Scientist: What surface does this small binder cover on its target, a ferritin-like domain-containing protein from a Chloroflexia bacterium?

Target sequence: MPLTTPRELFLHELADAMSAEQQILKMLPELQEEARNSEVREALQEHEAETRQQVENIQEVFRQFGETPETTTCLAMQGIAAEHQALHQEEPPPEILEMANLIGAAKTEHYEMAMYAALVQLAKDLGEDDAAQLLQDNLDQEKAMAVRVETLAREMGQQAIGARA

Starting binder: MSRSRLILELFKKKSALDRFDDEEARQLSSDIDDAGDAQKYAPDSDWDAAFEVLEEYYEEAKRLLRRLRRERRRRNR

Backbone model:
């Protein structure tokens, strides 16, 4: 796809977002299995359902534009996934792995917040209010999850420092 | 309700508020968004107080949604 107009840029970035969400969906089951804290596991399970809804919302935006997504790979998310794999290969103790996974989740959520914020603004600039609202719904879910992840990480860090193994 | 659960439920109510063409709903939705940002960047000394603000918005959102849903039902009769 040429990248010569705002519409073309939007569609390019939307396809990149689709790739990012699909990579996240592949990671989430492992993160859920590695969660020892039940609140962490529940948040990740709920977010998997949210991520599936976000893919459906992206697909609906493509449908509204009369387009299909180009095949692409989100390189930023690929890098975040690679960091997770590298950390896992270090074989940290389960409690340290869980803390590290929350750090990675926070990085993921902040990337997605930036991604959706840009998409929302581009959709608005194109006068595509229905698409902008679908993408805003996705952004709101990512904002909530970022706060949830950081809250859980803080609570777990306080517990870990207070506890003696 | 845990703090993690509060955040989830609050943003679900934000999404519900966005479905209404109502000035008060738009303002509260914006306030919730700002409060979420404030919580995320809150220094340690403000952490608990920032959650108190989220709790207040959660209760306000519940009240406003009940009213707006009641008004919509009357309009649809």
């Amino acid at each position: 796809m040429p990248l010569t107009t705002p519409r073309e840029l939007f569609l390019h970035e939307l396809a990149d977002a689709m790739s990012a969400e699909q990579q996240i969906l592949k990671m989430l089951p492992e993160l859920q299995e590695e969660a020892r804290n039940s609140e962490v596991r529940e948040a990740l399970q709920e977010h998997e359902a949210e991520t599936r809804q976000q893919v459906e919302n992206i697909q609906e935006v493509f449908r509204q534009f009369g387009e299909t997504p180009e095949t692409t790979t989100c390189l930023a998310m690929q890098g975040i996934a690679a960091e997770h794999q590298a950390l896992h290969q270090e074989e940290p103790p389960p409690e340290i792995l869980e803390m590290a996974n929350l750090i990675g989740a926070a990085k993921t959520e902040h990337y997605e917040m930036a991604m959706y914020a840009a998409l929302v603004q581009l959709a608005k600039d194109l006068g595509e209010d229905d698409a902008a609202q679908l993408l805003q719904d996705n952004l709101d879910q990512e904002k909530a999850m970022a706060v949830r992840v950081e809250t859980l990480a803080r609570e777990m860090g306080q517990q870990a420092i207070g506890a003696r193994a | 309700m845990s703090r993690s659960r509060l955040i989830l439920e609050l943003f679900k109510k934000k999404s519900a508020l966005d479905r209404f063409d109502d000035e008060e709903a738009r303002q509260l939705s914006s306030d919730i968004d700002d409060a979420g940002d404030a919580q995320k960047y809150a220094p340690d000394s403000d952490w608990d107080a920032a959650f108190e603000v989220l709790e207040e918005y959660y209760e306000e959102a519940k009240r406003l949604l009940r009213r707006l849903r009641r008004e919509r039902r009357r309009r649809n009769r």

Colleague: It lies along a target helix running roughly from D140 to R154, where charged side chains surround a small, less polar patch formed by A144, V147 and T151. It also reaches E39, E42 and E46 on another helix. All the structures and outcomes here come from computation, and none from measurement.

Scientist: Take R5Y, in the binder's first helix. What does the arginine touch, and how does the mutant fare?

Colleague: R5 forms salt bridges with the target's E42 and E46. With tyrosine, predicted affinity decreases sharply, and the binder has no reliable placement. A neutral ring cannot pair charges with those glutamates, which probably explains the loss.

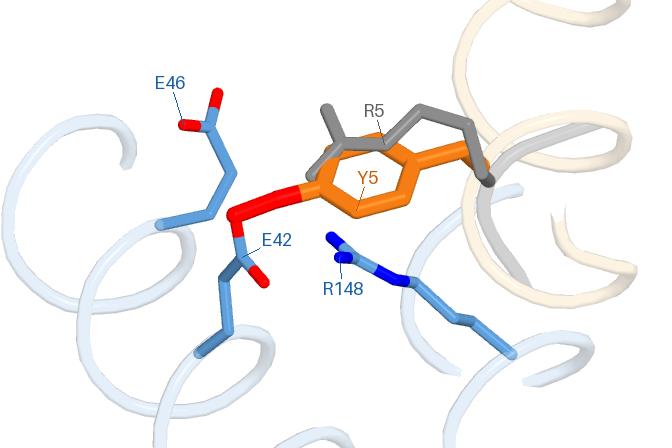
R5Y near the target's E42, E46 and R148, with the old side chain in gray, the new one in orange and target residues in blue. Dashes in these pictures mark polar contacts in a single prediction; only those that persist from model to model count as bonds in the text.

Scientist: What about I7Q, in the same helix?

Colleague: I7 rests against the target's A144, V147 and R148. Glutamine brings a large predicted loss. The complex is too uncertain to read contacts from, but an amide is likely a poor partner for the nonpolar side chains of alanine and valine.

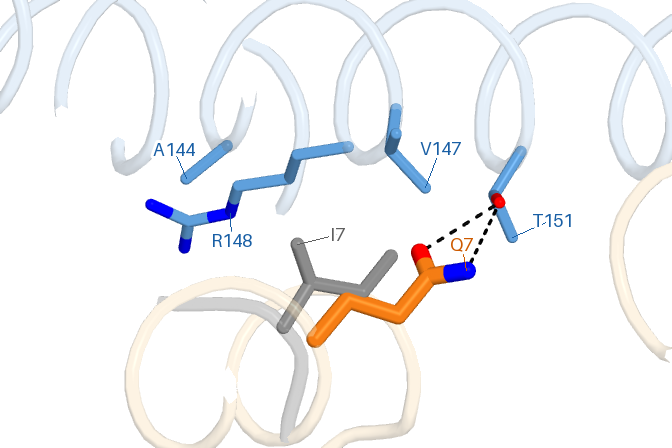
I7Q with the target's A144, V147, R148 and T151.

Scientist: How does K14R compare with the starting design?

Colleague: K14 lies against the target's D140 and forms a salt bridge with it. The edit is predicted to destabilize the complex. Arginine keeps the bridge but loses the packing and comes near the target's positive K143. The binder's Q39 gains a hydrogen bond to T151, while its I7 loses contact with A144 and its F11 with D140. Charge alone seems insufficient here, and the shape of lysine may matter too.

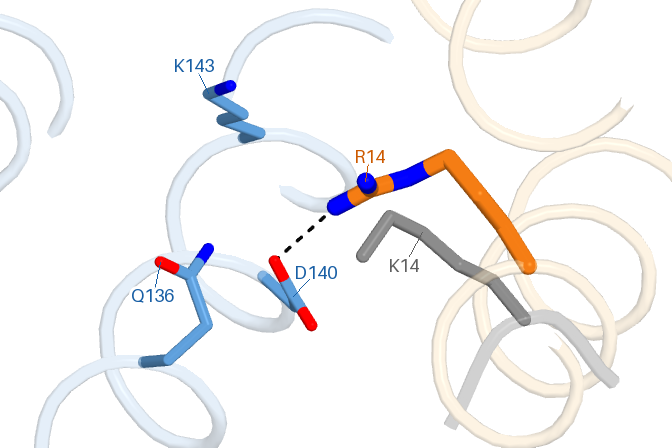
K14R with the target's Q136, D140 and K143.

Scientist: Back at position 7, what does I7T do?

Colleague: It replaces the isoleucine on A144, V147 and R148 with a smaller branched residue bearing a hydroxyl. Predicted affinity decreases steeply, and no dependable arrangement of the complex emerges. Threonine and glutamine differ in shape but are both polar, so this site probably needs a substantial hydrophobic side chain.

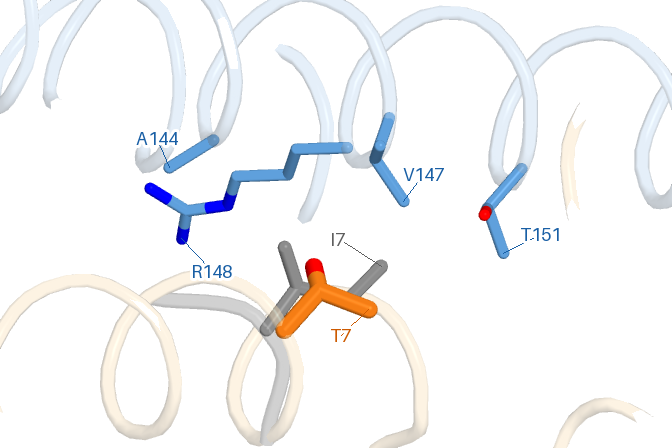
I7T with the target's A144, V147, R148 and T151.

Scientist: And K14Y?

Colleague: That puts a ring in place of the lysine paired with D140. The predicted loss is large, and the binder's position becomes uncertain. Tyrosine removes the charge as well as changing the shape, which may be why it fares worse than arginine.

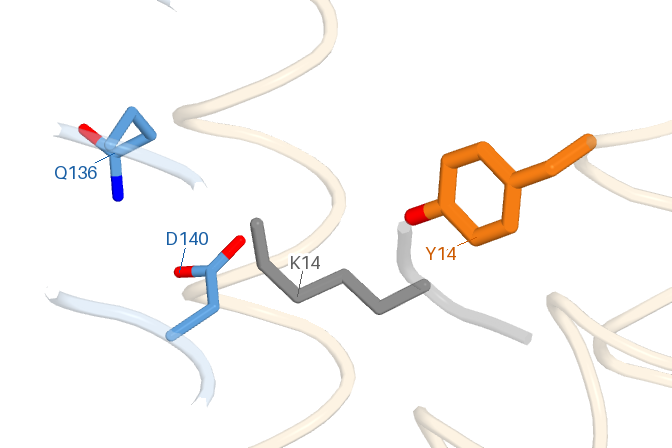
K14Y, laid onto the earlier design's pose, with the target's Q136 and D140.

Scientist: What happens with L8F?

Colleague: L8, also in the first helix, leans on the target's R148. Phenylalanine is predicted to destabilize the complex severely. The ring still meets R148 and now reaches E46, while the binder's Q39 comes away from V147. Those contacts don't explain so large an effect, though the ring may crowd a charged region.

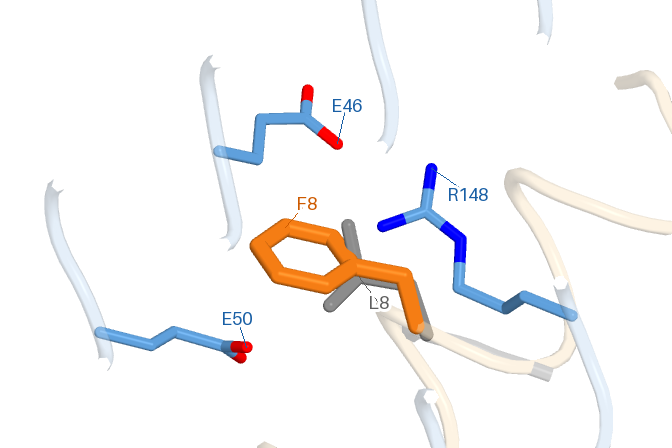
L8F with the target's E46, E50 and R148.

Scientist: One helical turn along, how does F11K do?

Colleague: F11 covers the target's D140 and A144. With lysine, predicted affinity decreases greatly, leaving no trustworthy model of the complex. A positive charge might seem suited to D140, but a flexible chain probably cannot replace the broad nonpolar face of the ring.

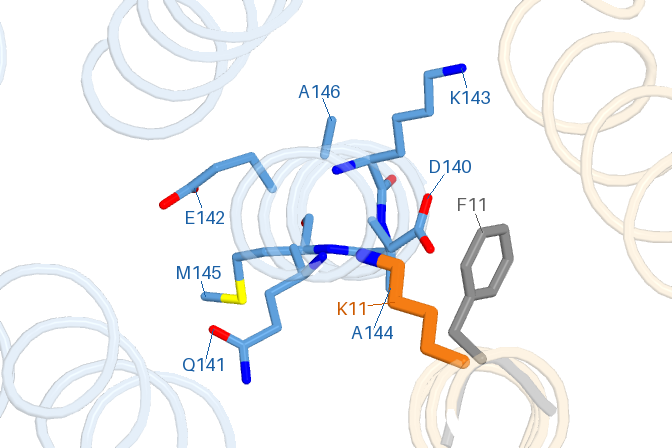
F11K, laid onto the earlier design's pose, with the target's residues D140 through A146.

Scientist: What about D18N?

Colleague: D18, farther along the first helix, sits near the target's D140, so negative charges face each other. Asparagine gives a predicted gain, and this mutant becomes the best design so far. N18 hydrogen-bonds to D140, probably because the amide keeps aspartate's shape while replacing repulsion with a donor. Elsewhere, the binder's D44 gains a hydrogen bond to Q158 and its F11 shifts toward K143, while its S2 and K40 lose their bonds to E39 and H110.

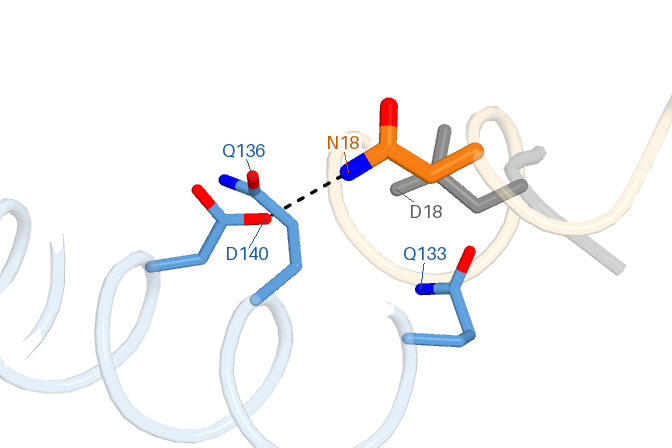
D18N with the target's Q133, Q136 and D140.

Scientist: With N18 in place, what does G36A do?

Colleague: G36, in the binder's second helix, only grazes the target's V147. Predicted affinity increases, so A36 joins N18 in the best design so far. Alanine makes hardly any more contact with V147. Elsewhere the changes are mixed: the binder's S2 regains E39 and its S4 meets L152, but its Q39 and K40 ease off V147. The contacts offer no clear explanation. Alanine favors helices more than glycine does, so it may steady the binder itself.

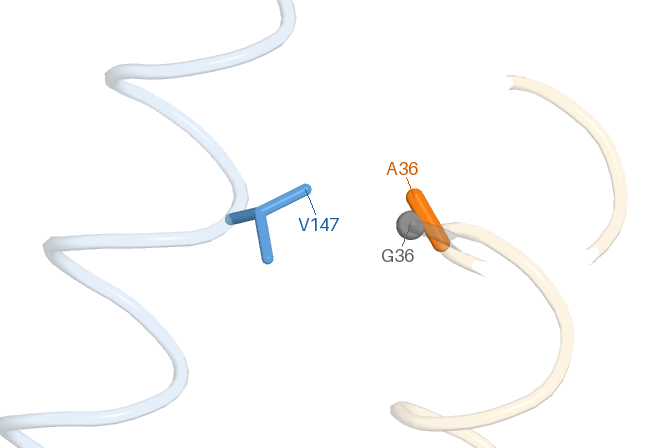
G36A with the target's V147.

Scientist: How does F11H fare on that background?

Colleague: Here F11 lies against the target's D140, K143 and A144. Histidine causes a large predicted loss. It retains only A144, and new hydrogen bonds from the binder's Q39 to T151 and W47 to E155 do not make up the difference. Together with the lysine result, this suggests that the site needs a large hydrophobic surface, which a smaller, polar ring does not supply.

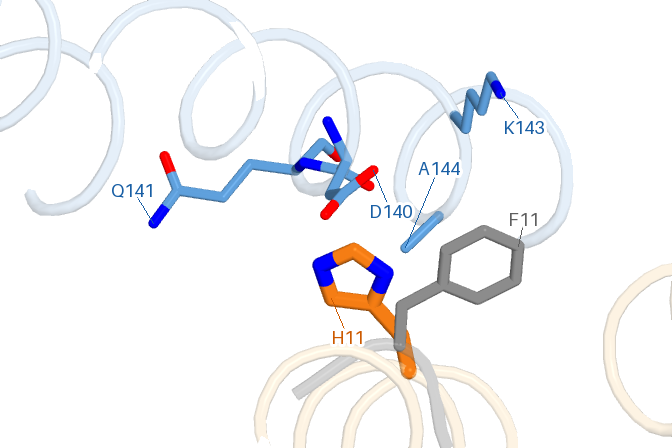
F11H with the target's D140, Q141, K143 and A144.

Scientist: Near the start of the first helix, what about S4N?

Colleague: S4 hydrogen-bonds to the target's R148 through both backbone and side chain, and touches L152. Asparagine is predicted to destabilize the complex. It keeps all those interactions and also presses against R148, so the contacts alone don't account for the result. Space may simply be tight.

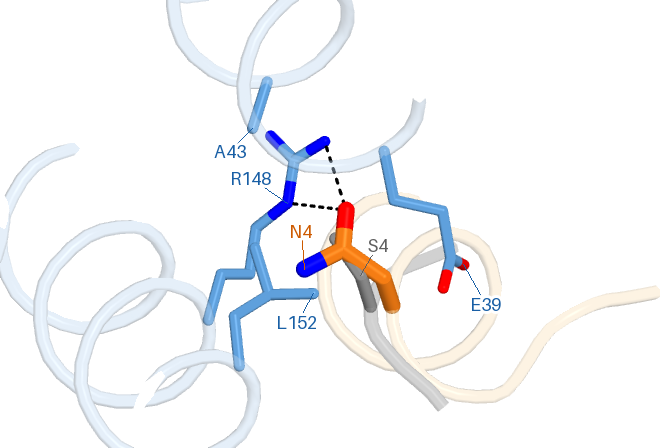
S4N with the target's E39, A43, R148 and L152.

Scientist: And S4K?

Colleague: The same serine, bonded to R148 and beside L152, becomes a long, positive residue. Predicted affinity decreases far below that of the best design so far, and the binder cannot be placed with confidence. Both replacements are larger than serine, consistent with limited room, and lysine may also be repelled by R148.

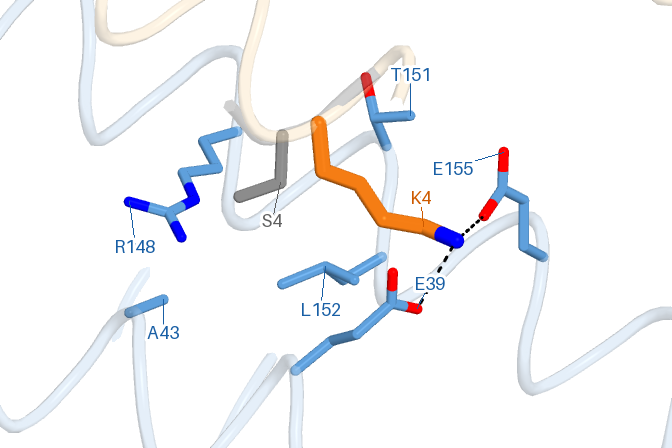
S4K with the target's E39, A43, R148, T151, L152 and E155.

Scientist: What does N18S change?

Colleague: It shortens the side chain that hydrogen-bonds to the target's D140. Predicted affinity is essentially unchanged, and N18 stays. Serine bonds to Q133 instead, while the binder's F11 and K14 lose their packing against D140. Since both neutral residues do about equally well, the earlier gain probably owes more to removing the negative charge than to a particular hydrogen bond.

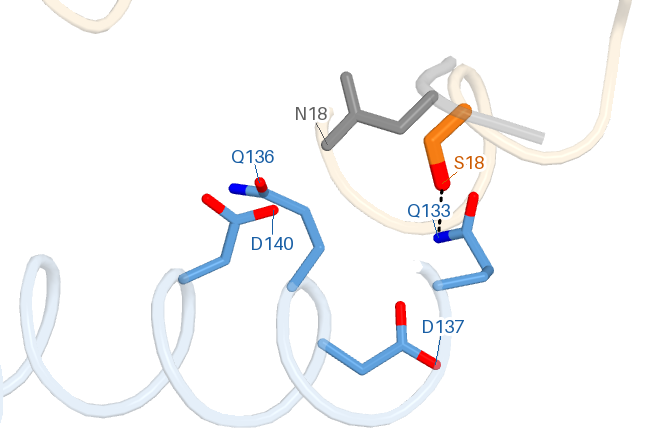
N18S with the target's Q133, Q136, D137 and D140.

Scientist: How about S15Y?

Colleague: In the best design so far, S15 in the first helix hydrogen-bonds to the target's D137. Tyrosine is predicted to destabilize the complex greatly. It gives up D137, lies against D140 and bonds to that residue's backbone. Meanwhile the binder's I7 loses A144, F11 loses D140 and S2 loses E39. The bulky ring may push the helix out of position, costing more than its own contacts add.

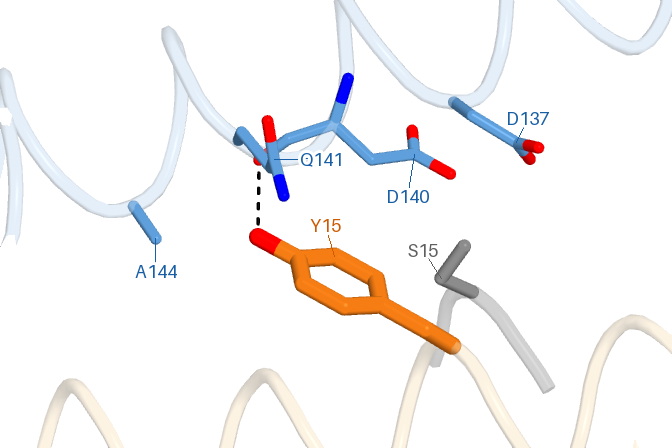
S15Y with the target's D137, D140, Q141 and A144.

Scientist: And Q39Y, in the second helix?

Colleague: The binder's Q39 now makes only glancing contact with the target's V147, T151 and R154. Tyrosine yields a predicted gain and is carried forward. Its ring rests on V147 and its hydroxyl can account for a new hydrogen bond to T151, a pairing that seems to suit this partly polar patch. The binder's R3 also reaches T151 and its K40 returns to V147, although K40 loses a salt bridge with E150 and F51 leaves T151.

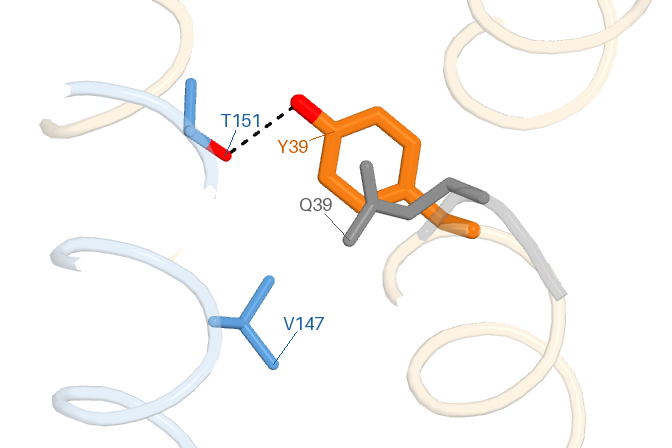
Q39Y with the target's V147 and T151.

Scientist: Which design comes out best overall?

Colleague: The one combining D18N, G36A and Q39Y. Its predicted affinity is far above that of the starting design, and its interface is modelled with confidence.

Final binder: MSRSRLILELFKKKSALNRFDDEEARQLSSDIDDAADAYKYAPDSDWDAAFEVLEEYYEEAKRLLRRLRRERRRRNR

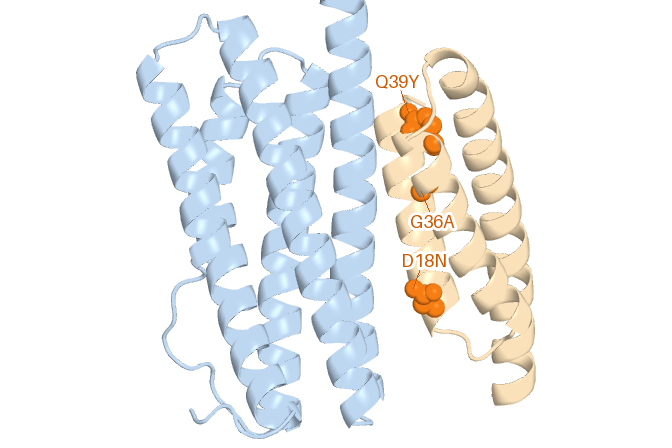
The whole final complex, with the target in pale blue, the binder in pale orange and the side chains that differ from the start as orange spheres.

Scientist: So what does this target want from a binder?

Colleague: The predictions favor a hydrophobic center, with the binder's I7 and F11 over the target's A144 and V147, L8 against R148, and Y39 on V147 and T151. Around it, they favor positive side chains facing acidic ones: the binder's R5 for E42 and E46, and K14 for D140. Binder position 18 does best with a neutral polar residue such as asparagine or serine, positions 4 and 15 with a small serine, and position 36 with alanine over glycine. The binder's D44 and W47 meet the target's R154 in both the starting and final models, though no edit tests them.

The predictions argue against polar replacements at binder positions 7 and 11, a negative charge at 18, losing the positive charge at 5, and bulkier side chains at 4, 8, 14 and 15. Extra bulk is favored at 36 and 39, where the original residues were only just reaching the target.